# Side-chain swaps in a nanobody against a (p)ppGpp enzyme

The target is bifunctional (p)ppGpp synthetase/guanosine-3',5'-bis(diphosphate) 3'-pyrophosphohydrolase.

Target sequence: MSTLERAIVVATRAHEGQYDKGGAAYILHPLRVMMQVSTPEQRIVAVLHDVIEDTPLTLSDLAREGFTLKILAALLALSRRDGESYEDFVVRLGCDPLARTVKMADLADNSDLSRIACPGPADLARLARYRQASAYLQALA

Starting nanobody, numbered sequentially rather than by an antibody scheme: EVQLVESGGGLVQTGDSLRLSCAASGSDLRFTRNAWFRQAPGKQRELVARVKRGGSTVYADFAKVRFTISRDTAKQTVYLQMSSLRPEDTAVYYCAVTVDGADYWGQGTQVTVSS

Predicted complex (target, then binder):
Amino acid sequence: MSTLERAIVVATRAHEGQYDKGGAAYILHPLRVMMQVSTPEQRIVAVLHDVIEDTPLTLSDLAREGFTLKILAALLALSRRDGESYEDFVVRLGCDPLARTVKMADLADNSDLSRIACPGPADLARLARYRQASAYLQALA
Amino acid sequence: EVQLVESGGGLVQTGDSLRLSCAASGSDLRFTRNAWFRQAPGKQRELVARVKRGGSTVYADFAKVRFTISRDTAKQTVYLQMSSLRPEDTAVYYCAVTVDGADYWGQGTQVTVSS
């Protein structure tokens, strides 16, 4: 029922007024992740993947938009639970093939140091964590 | 390195109010996910309230009416305003900050509510 175009509209409206650390409109991150994956389902999940974490929208709101149960399950898998460690989160989402593919693209975008003016020790620690998560998910494919 | 220092806990009476503070250093709270958790003796740690990266808030059912989470990005501080305190609110309260998938926790502050 719902389309990729509808997902882009929903994500853009939900992230309106949000900015990343570099001052760019936050919606550019989900759009870049969307362009790194190939199927319509993957792109819908990619563009919406931060909506639950970062905006007032809920999974129920997305269900009312008419997205399939497969898409909704992947979005839920990509949403970290309260008290869940990062490692447990990655293991859990890895059980969903759609979420896994999108997360690998998300990690690739988040690992791009070119958008950081002066990378420091915290940036390198983050990259190490992301590389570990990406390696884990690749091994499941 | 992100460091979190909680303060404002103590012994209070039923019906009192209390404001917990969590001073954060080493990160910019405008771009983090922030939360308060609590753990009573013999119980599992539970969410009290969260501020999403975009600024919207989520509350546990027991907290929706009586507690307010907020953050002051100029002071780099997260607050938990607790009102109408009850003995069952007695717990160690923990501040948590998530930055780029990594979690940081404070040492906790004890809140004790006497009847």
């Amino acid at each position: 029922m719902s389309t990729l175009e509808r997902a882009i509209v929903v994500a853009t409206r939900a992230h309106e007024g949000q900015y990343d650390k570099g001052g760019a409109a936050y919606i550019l991150h989900p759009l870049r992740v969307m362009m790194q994956v190939s199927t319509p389902e993957q792109r819908i999940v990619a563009v919406l993947h931060d909506v639950i974490e970062d905006t007032p929208l809920t999974l129920s709101d997305l269900a009312r938009e008419g997205f399939t149960l497969k898409i909704l399950a992947a979005l839920l898998a990509l949403s970290r639970r309260d008290g869940e460690s990062y490692e447990d989160f990655v293991v859990r989402l890895g059980c969903d093939p759609l979420a896994r593919t999108v997360k690998m693209a998300d990690l690739a975008d988040n690992s791009d140091l070119s958008r950081i003016a002066c990378p420091g020790p915290a940036d390198l620690a983050r990259l190490a964590r992301y590389r570990q998560a990406s390696a884990y998910l690749q091994a499941l494919a | 390195e992100v460091q979190l220092v909680e303060s404002g806990g103590g012994l209070v009476q039923t019906g009192d109010s209390l404001r917990l503070s969590c001073a954060a250093s080493g990160s910019d709270l405008r771009f983090t996910r922030n939360a308060w958790f609590r753990q009573a003796p013999g119980k599992q740690r539970e969410l009290v309230a969260r501020v999403k990266r975009g600024g919207s808030t989520v509350y546990a059912d027991f907290a929706k009416v009586r507690f307010t989470i907020s953050r002051d990005t100029a002071k780099q501080t997260v607050y938990l305003q607790m009102s109408s305190l009850r003995p069952e609110d007695t717990a160690v309260y923990y501040c948590a900050v998530t930055v780029d998938g990594a979690d940081y926790w404070g040492q906790g502050t004890q809140v004790t509510v006497s009847s």

Every structure and outcome here is a computed prediction, with nothing measured in a laboratory.

## 1. Glycine 54 to asparagine

The binder's Gly54, in CDR2, only grazes target Gln18 and Asp54. Swapping it for asparagine ranks lower than the starting design. Asn54 rests against target Gln18, Thr55 and Pro56, but these added contacts may not repay the loss of glycine's small size and backbone freedom.

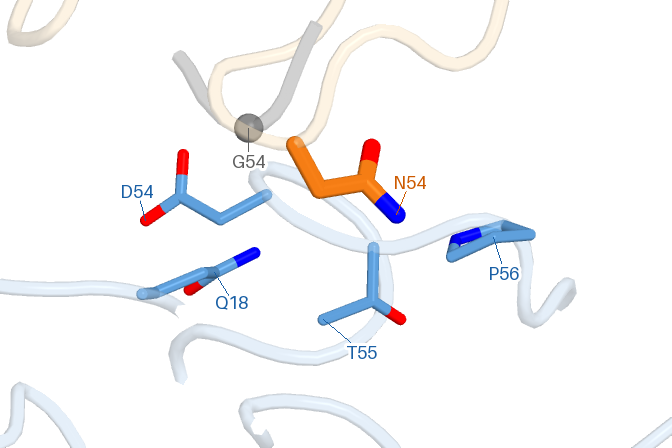
Glycine 54 to asparagine, with the old residue gray, the new one orange, and target Gln18, Asp54, Thr55 and Pro56 blue. Throughout, dashed lines are the polar contacts of just the one model drawn; the description keeps to bonds found in a majority of the models.

## 2. Lysine 52 to isoleucine

Lys52 in CDR2 hydrogen-bonds to the target backbone at Ile52 and Thr55 and lies against Glu53. Isoleucine is predicted to weaken binding greatly. No reliable binding arrangement emerges, plausibly because a hydrocarbon cannot replace an amino group that donates hydrogen bonds to backbone carbonyls.

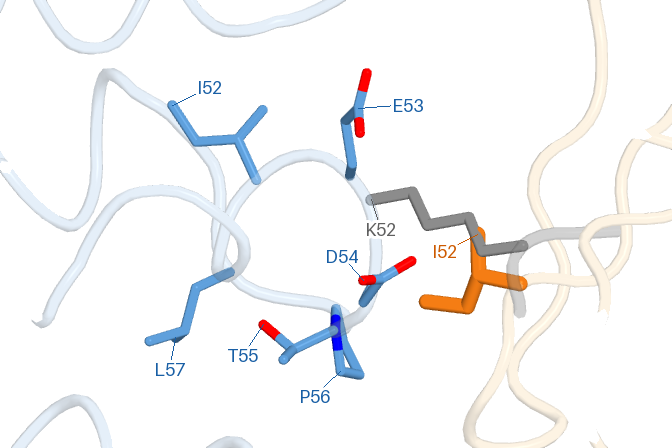
Lysine 52 to isoleucine, with target residues Ile52 through Leu57.

## 3. Phenylalanine 31 to leucine

In CDR1, Phe31 sits against target Asp20 and Lys21. The leucine variant ranks worse. Leu31 keeps only the Lys21 contact, and binder Asp100 loses its salt bridge to that lysine. The broad ring may help position the target lysine for pairing.

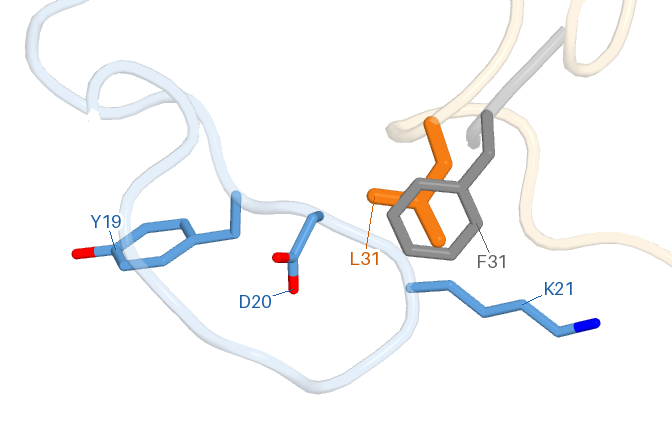
Phenylalanine 31 to leucine, beside target Tyr19, Asp20 and Lys21.

## 4. Threonine 32 to serine and serine 56 to alanine

Thr32 in CDR1 has no lasting target contact, while Ser56 in CDR2 leans on target Pro56. The pair of swaps is favored by the calculation, and this variant becomes the current lead.

Ser32 remains uninvolved, Ala56 still meets the proline, and binder Lys52 gains a hydrogen bond to the backbone of target Leu57. A methyl group may suit the nonpolar proline ring better than a hydroxyl, though neither swap can be credited alone.

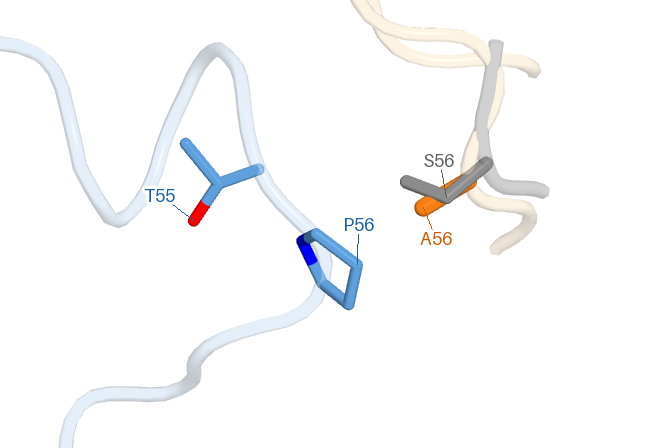
Serine 56 to alanine, near target Thr55 and Pro56.

## 5. Phenylalanine 31 to tyrosine and glycine 101 to arginine

Binder Phe31 covers target Asp20 and Lys21, and the backbone of Gly101 in CDR3 hydrogen-bonds to target Arg80. This variant ranks far below the current lead.

Tyr31 only brushes target Tyr19, Asp20 and Lys21. Arg101 keeps the backbone bond, contacts target Tyr86 and Tyr130 and forms a salt bridge with Asp106, but approaches the target's positive Lys103. Repulsion, poorer ring packing or both could explain the drop.

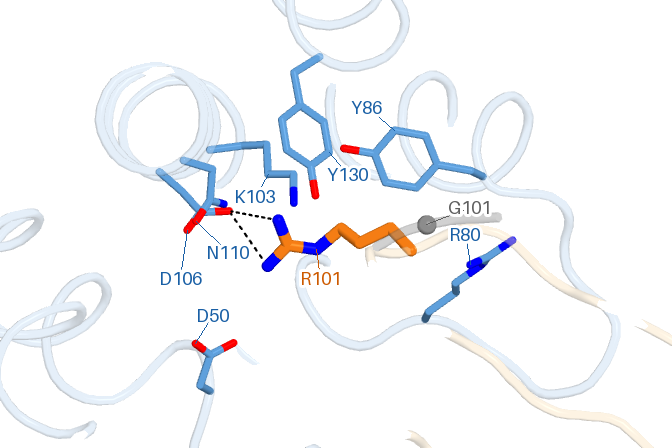
Glycine 101 to arginine, among target residues including Arg80, Tyr86, Lys103, Asp106 and Tyr130.

## 6. Valine 99 to proline

Val99 in CDR3 makes glancing contact with target Lys21 and Arg129. Proline is predicted to be harmful. It holds no stable target contact, but so little is lost that the cause may instead be its rigid backbone next to binder Asp100.

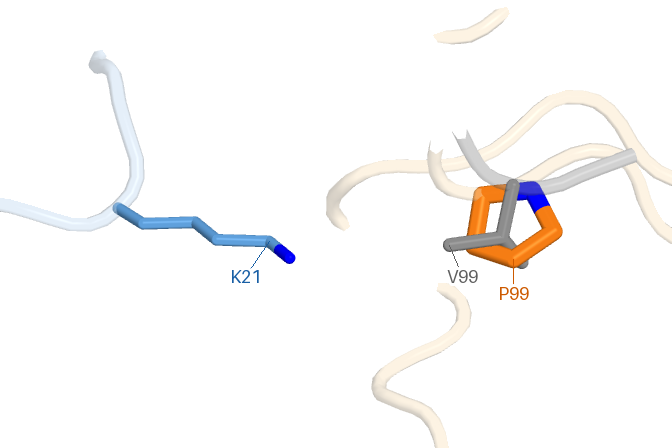
Valine 99 to proline, with target Lys21.

## 7. Aspartate 103 to glutamate

Asp103 in CDR3 forms a salt bridge with target Arg80. The calculation disfavors glutamate here. Despite its identical charge, Glu103 loses the bridge and merely skims target Arg80, Gly83 and Glu84. The extra methylene probably moves the carboxylate out of position.

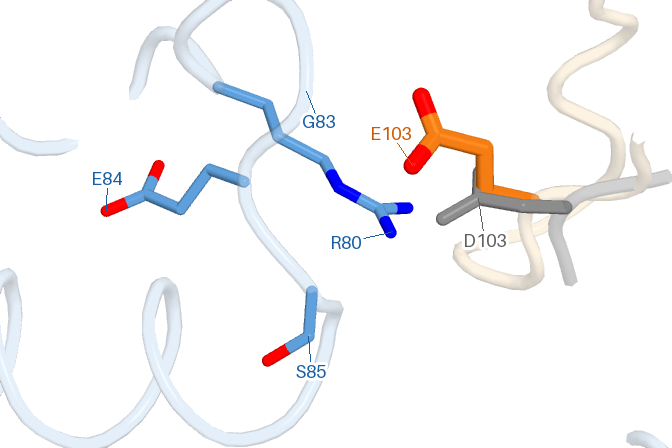
Aspartate 103 to glutamate, near target Arg80, Gly83, Glu84 and Ser85.

## 8. Aspartate 103 to asparagine

The same binder aspartate, paired with target Arg80, now becomes a neutral amide of similar size. The variant ranks higher and takes over as the current lead.

Asn103 hydrogen-bonds to target Arg80 and the backbone of Glu84. Binder Arg33 also gains a bond to the Arg80 backbone, and binder Arg50 settles against target Asp82. An amide both donates and accepts hydrogen bonds, which may suit this loop of mixed charges better than a carboxylate does.

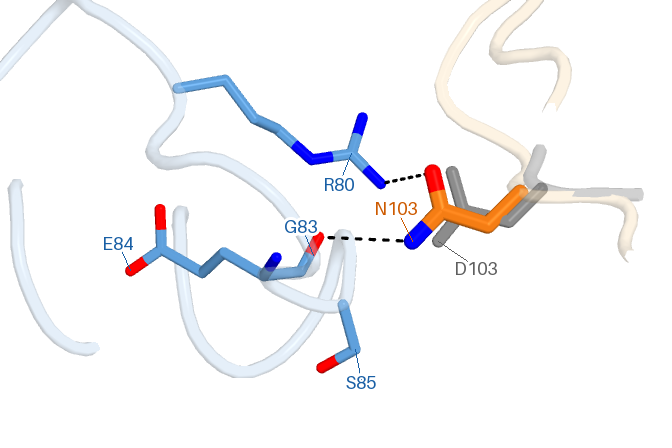
Aspartate 103 to asparagine, near target Arg80, Gly83, Glu84 and Ser85.

## 9. Phenylalanine 31 to valine and arginine 50 to serine

Binder Phe31 lies on target Asp20 and Lys21, while Arg50 in CDR2 presses against target Asp82 in a salt bridge. Together, these swaps are predicted to weaken binding sharply.

Val31 scarcely reaches Lys21, and Ser50 offers Asp82 only a hydrogen bond. Binder Arg33 trades its salt bridge with target Glu53 for a bond to that residue's backbone and releases target Arg80. Binder Lys52 loses its bond to target Leu57. Shortening both side chains seems to loosen the wider interface, with each one's share unknown.

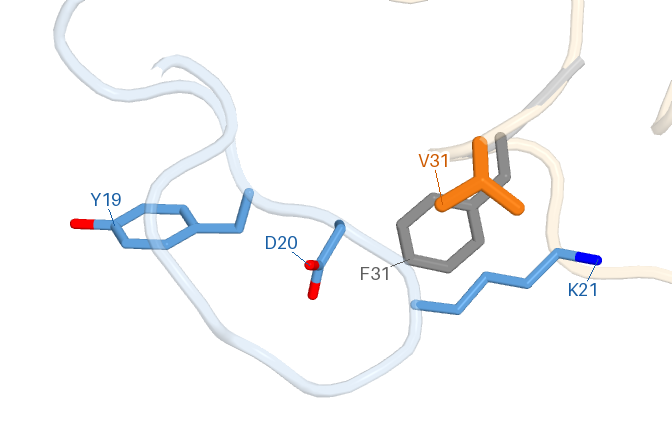
Phenylalanine 31 to valine, beside target Tyr19, Asp20 and Lys21.

## 10. Valine 99 to glutamate

Binder Val99, at the fringe of target Lys21 and Arg129, becomes acidic. The swap is predicted to be harmless but no real help, so the current lead keeps valine. Glu99 forms a salt bridge with Lys21, whose benefit may be offset by the cost of stripping water from the charges.

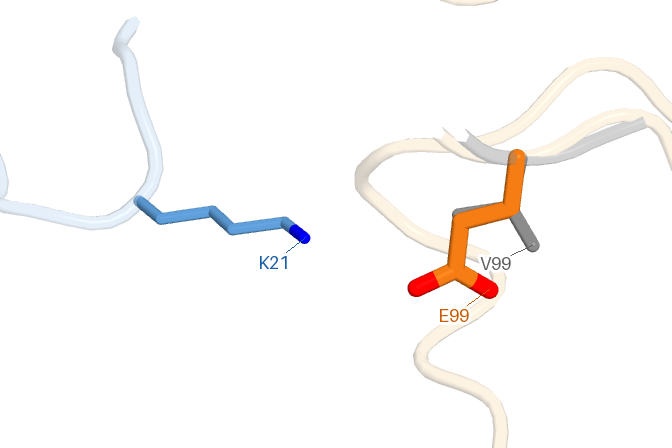
Valine 99 to glutamate, with target Lys21.

## 11. Arginine 53 to glycine and glycine 54 to arginine

In the current lead, CDR2's Arg53 hydrogen-bonds to target Tyr26 and forms salt bridges with Asp50 and Asp54. Binder Gly54 bonds to target Asp54, backbone to backbone. Exchanging the two binder residues ranks far worse.

The complex cannot be modelled with confidence. Net charge is unchanged, suggesting that the exact placement of the arginine, the glycine or both matters.

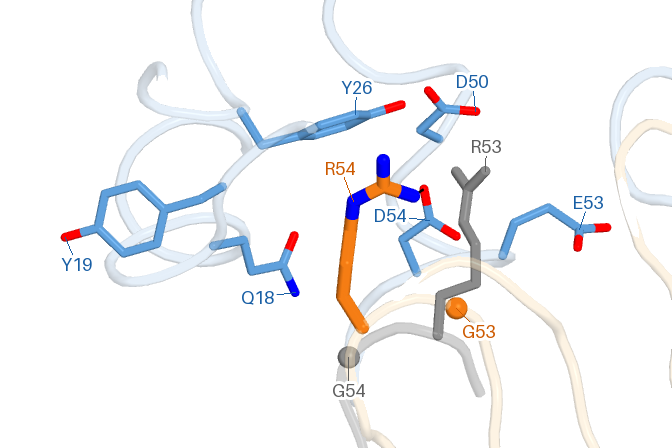
Arginine 53 to glycine and glycine 54 to arginine, with target residues including Tyr26, Asp50 and Asp54.

## 12. Asparagine 103 to isoleucine

Binder Asn103 hydrogen-bonds to target Arg80 and the Glu84 backbone. Isoleucine is strongly disfavored by the calculation. It rests on target Arg80 and Gly83 without those bonds, and binder Arg33 loses its hold on the Arg80 backbone. Nonpolar contact appears a poor substitute at this polar site.

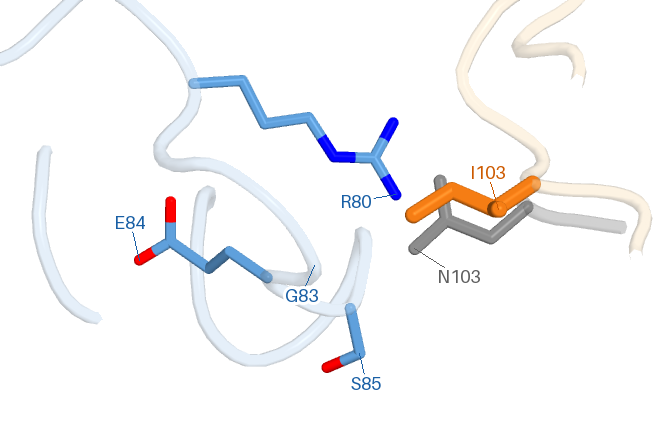
Asparagine 103 to isoleucine, near target Arg80, Gly83, Glu84 and Ser85.

## 13. Glycine 54 to histidine

Binder Gly54 shares a main-chain hydrogen bond with target Asp54. With histidine there, the design ranks much lower. His54 lies against target Gln18 and Asp54, but the bond is gone. As with asparagine, a side chain may disturb the shape or close approach of this turn.

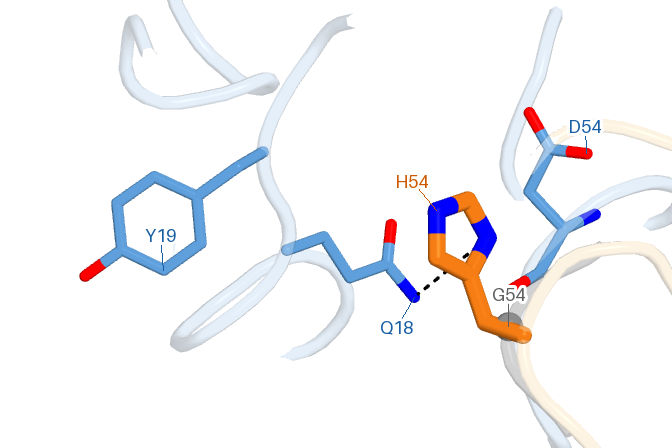
Glycine 54 to histidine, beside target Gln18, Tyr19 and Asp54.

## 14. Arginine 50 to lysine

Binder Arg50 lies against target Asp82 and pairs with its charge. Lysine is predicted to strengthen binding and is carried into the current lead.

Lys50 preserves both the packing and the salt bridge, while binder Arg33 loses its bond to the backbone of target Arg80. These contacts do not explain the gain.

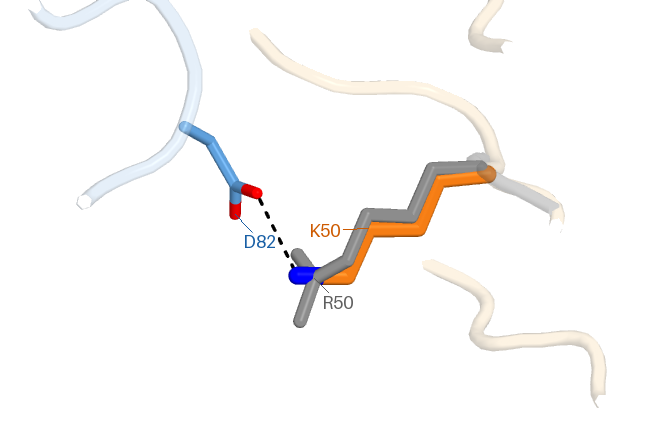
Arginine 50 to lysine, with target Asp82.

## 15. Phenylalanine 31 to valine and lysine 52 to arginine

Binder Phe31 contacts target Asp20 and Lys21. Binder Lys52 bonds to the target backbone at Ile52, Thr55 and Leu57 and runs alongside Glu53 and Asp54. The double swap is predicted to be very harmful.

The binder's placement becomes uncertain. Arginine's broad tip may not fit where lysine's does, but valine also appeared in an earlier low-ranking pair, so either swap could be responsible.

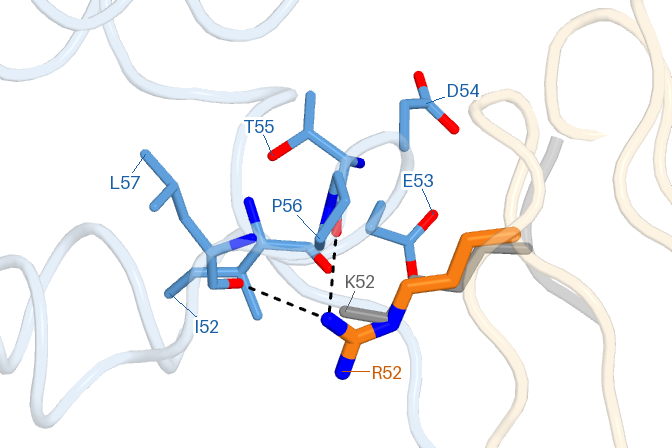
Lysine 52 to arginine, with target residues Ile52 through Leu57.

## 16. Arginine 33 to glycine

Arg33 in CDR1 makes a salt bridge with target Glu53. Removing its side chain ranks worse. Gly33 has no persistent target contact, and binder Lys52 no longer lies against target Asp54. Binder Ala102 now meets target Arg129, apparently too little to replace the charge pair.

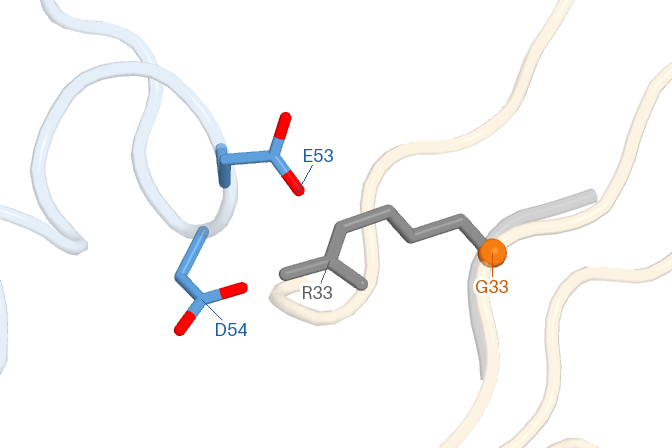
Arginine 33 to glycine, near target Glu53 and Asp54.

## 17. Arginine 53 to leucine and asparagine 103 to arginine

Binder Arg53 now bonds to the backbone of target Tyr19 and rests on Tyr26 and Asp54. Binder Asn103 bonds to target Arg80 and the Glu84 backbone. The calculation heavily disfavors this variant.

There is no trustworthy structure to inspect. Leucine's side chain cannot hydrogen-bond, and Arg103 might repel target Arg80, but the two effects cannot be separated.

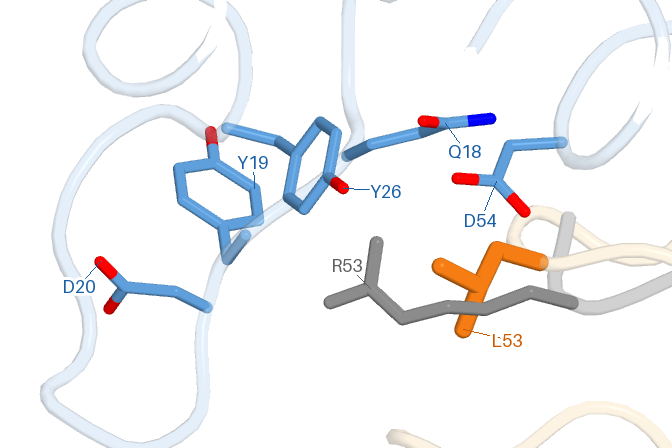
Arginine 53 to leucine, with target residues including Tyr19, Tyr26 and Asp54.

## 18. Lysine 52 to serine and glycine 101 to tryptophan

Binder Lys52 engages the target backbone at Ile52, Thr55 and Leu57, while binder Gly101 uses its own backbone to bond to target Arg80. The variant ranks far lower than the current lead.

No dependable docking is found. Serine is probably too short to replace lysine, and tryptophan may crowd the target, so either could contribute.

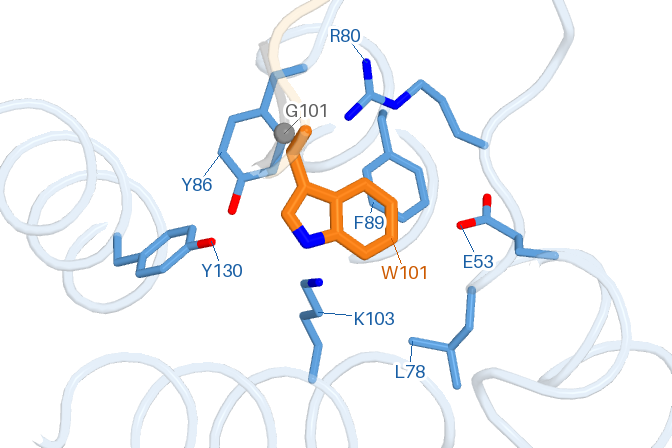
Glycine 101 to tryptophan, among target residues including Arg80, Tyr86, Phe89 and Tyr130.

## The resulting design and what this target wants

Variant 14 is the best overall, ranking far above the start with a confidently predicted interface. It carries threonine 32 to serine, arginine 50 to lysine, serine 56 to alanine and aspartate 103 to asparagine.

Final sequence: EVQLVESGGGLVQTGDSLRLSCAASGSDLRFSRNAWFRQAPGKQRELVAKVKRGGATVYADFAKVRFTISRDTAKQTVYLQMSSLRPEDTAVYYCAVTVDGANYWGQGTQVTVSS

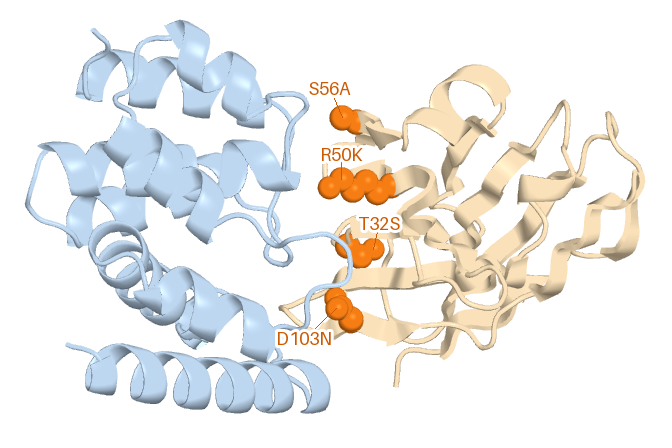
The final complex, with the target pale blue, the binder pale orange and side chains that differ from the start as orange spheres.

The predictions favor positive binder side chains along the target's acidic surface: Arg33 at Glu53, Lys50 at Asp82, and Arg53 beside Asp54 and Tyr26. They especially favor binder Lys52, whose amino group bonds to the target backbone. Against the target's basic residues, the best design retains Asp100 opposite Lys21 and Arg126, although that position was never varied. Near target Arg80, a short, neutral amide at binder position 103 ranks best.

For packing, the predictions favor binder Phe31 over target Asp20 and Lys21, and accept a small Ala56 against target Pro56. The binder's framework residues Phe37 and Leu47, both untested, rest on target Asp82.

The calculation argues for keeping binder Gly54 and, less certainly, Gly101, which changed only in paired swaps. It disfavors isoleucine at binder position 52 or 103, a longer acid at 103, proline at 99, leucine at 31 and loss of the side chain at 33. Added contacts alone do not ensure a higher rank, so swaps that preserve existing hydrogen bonds and loop shape look the safer choice.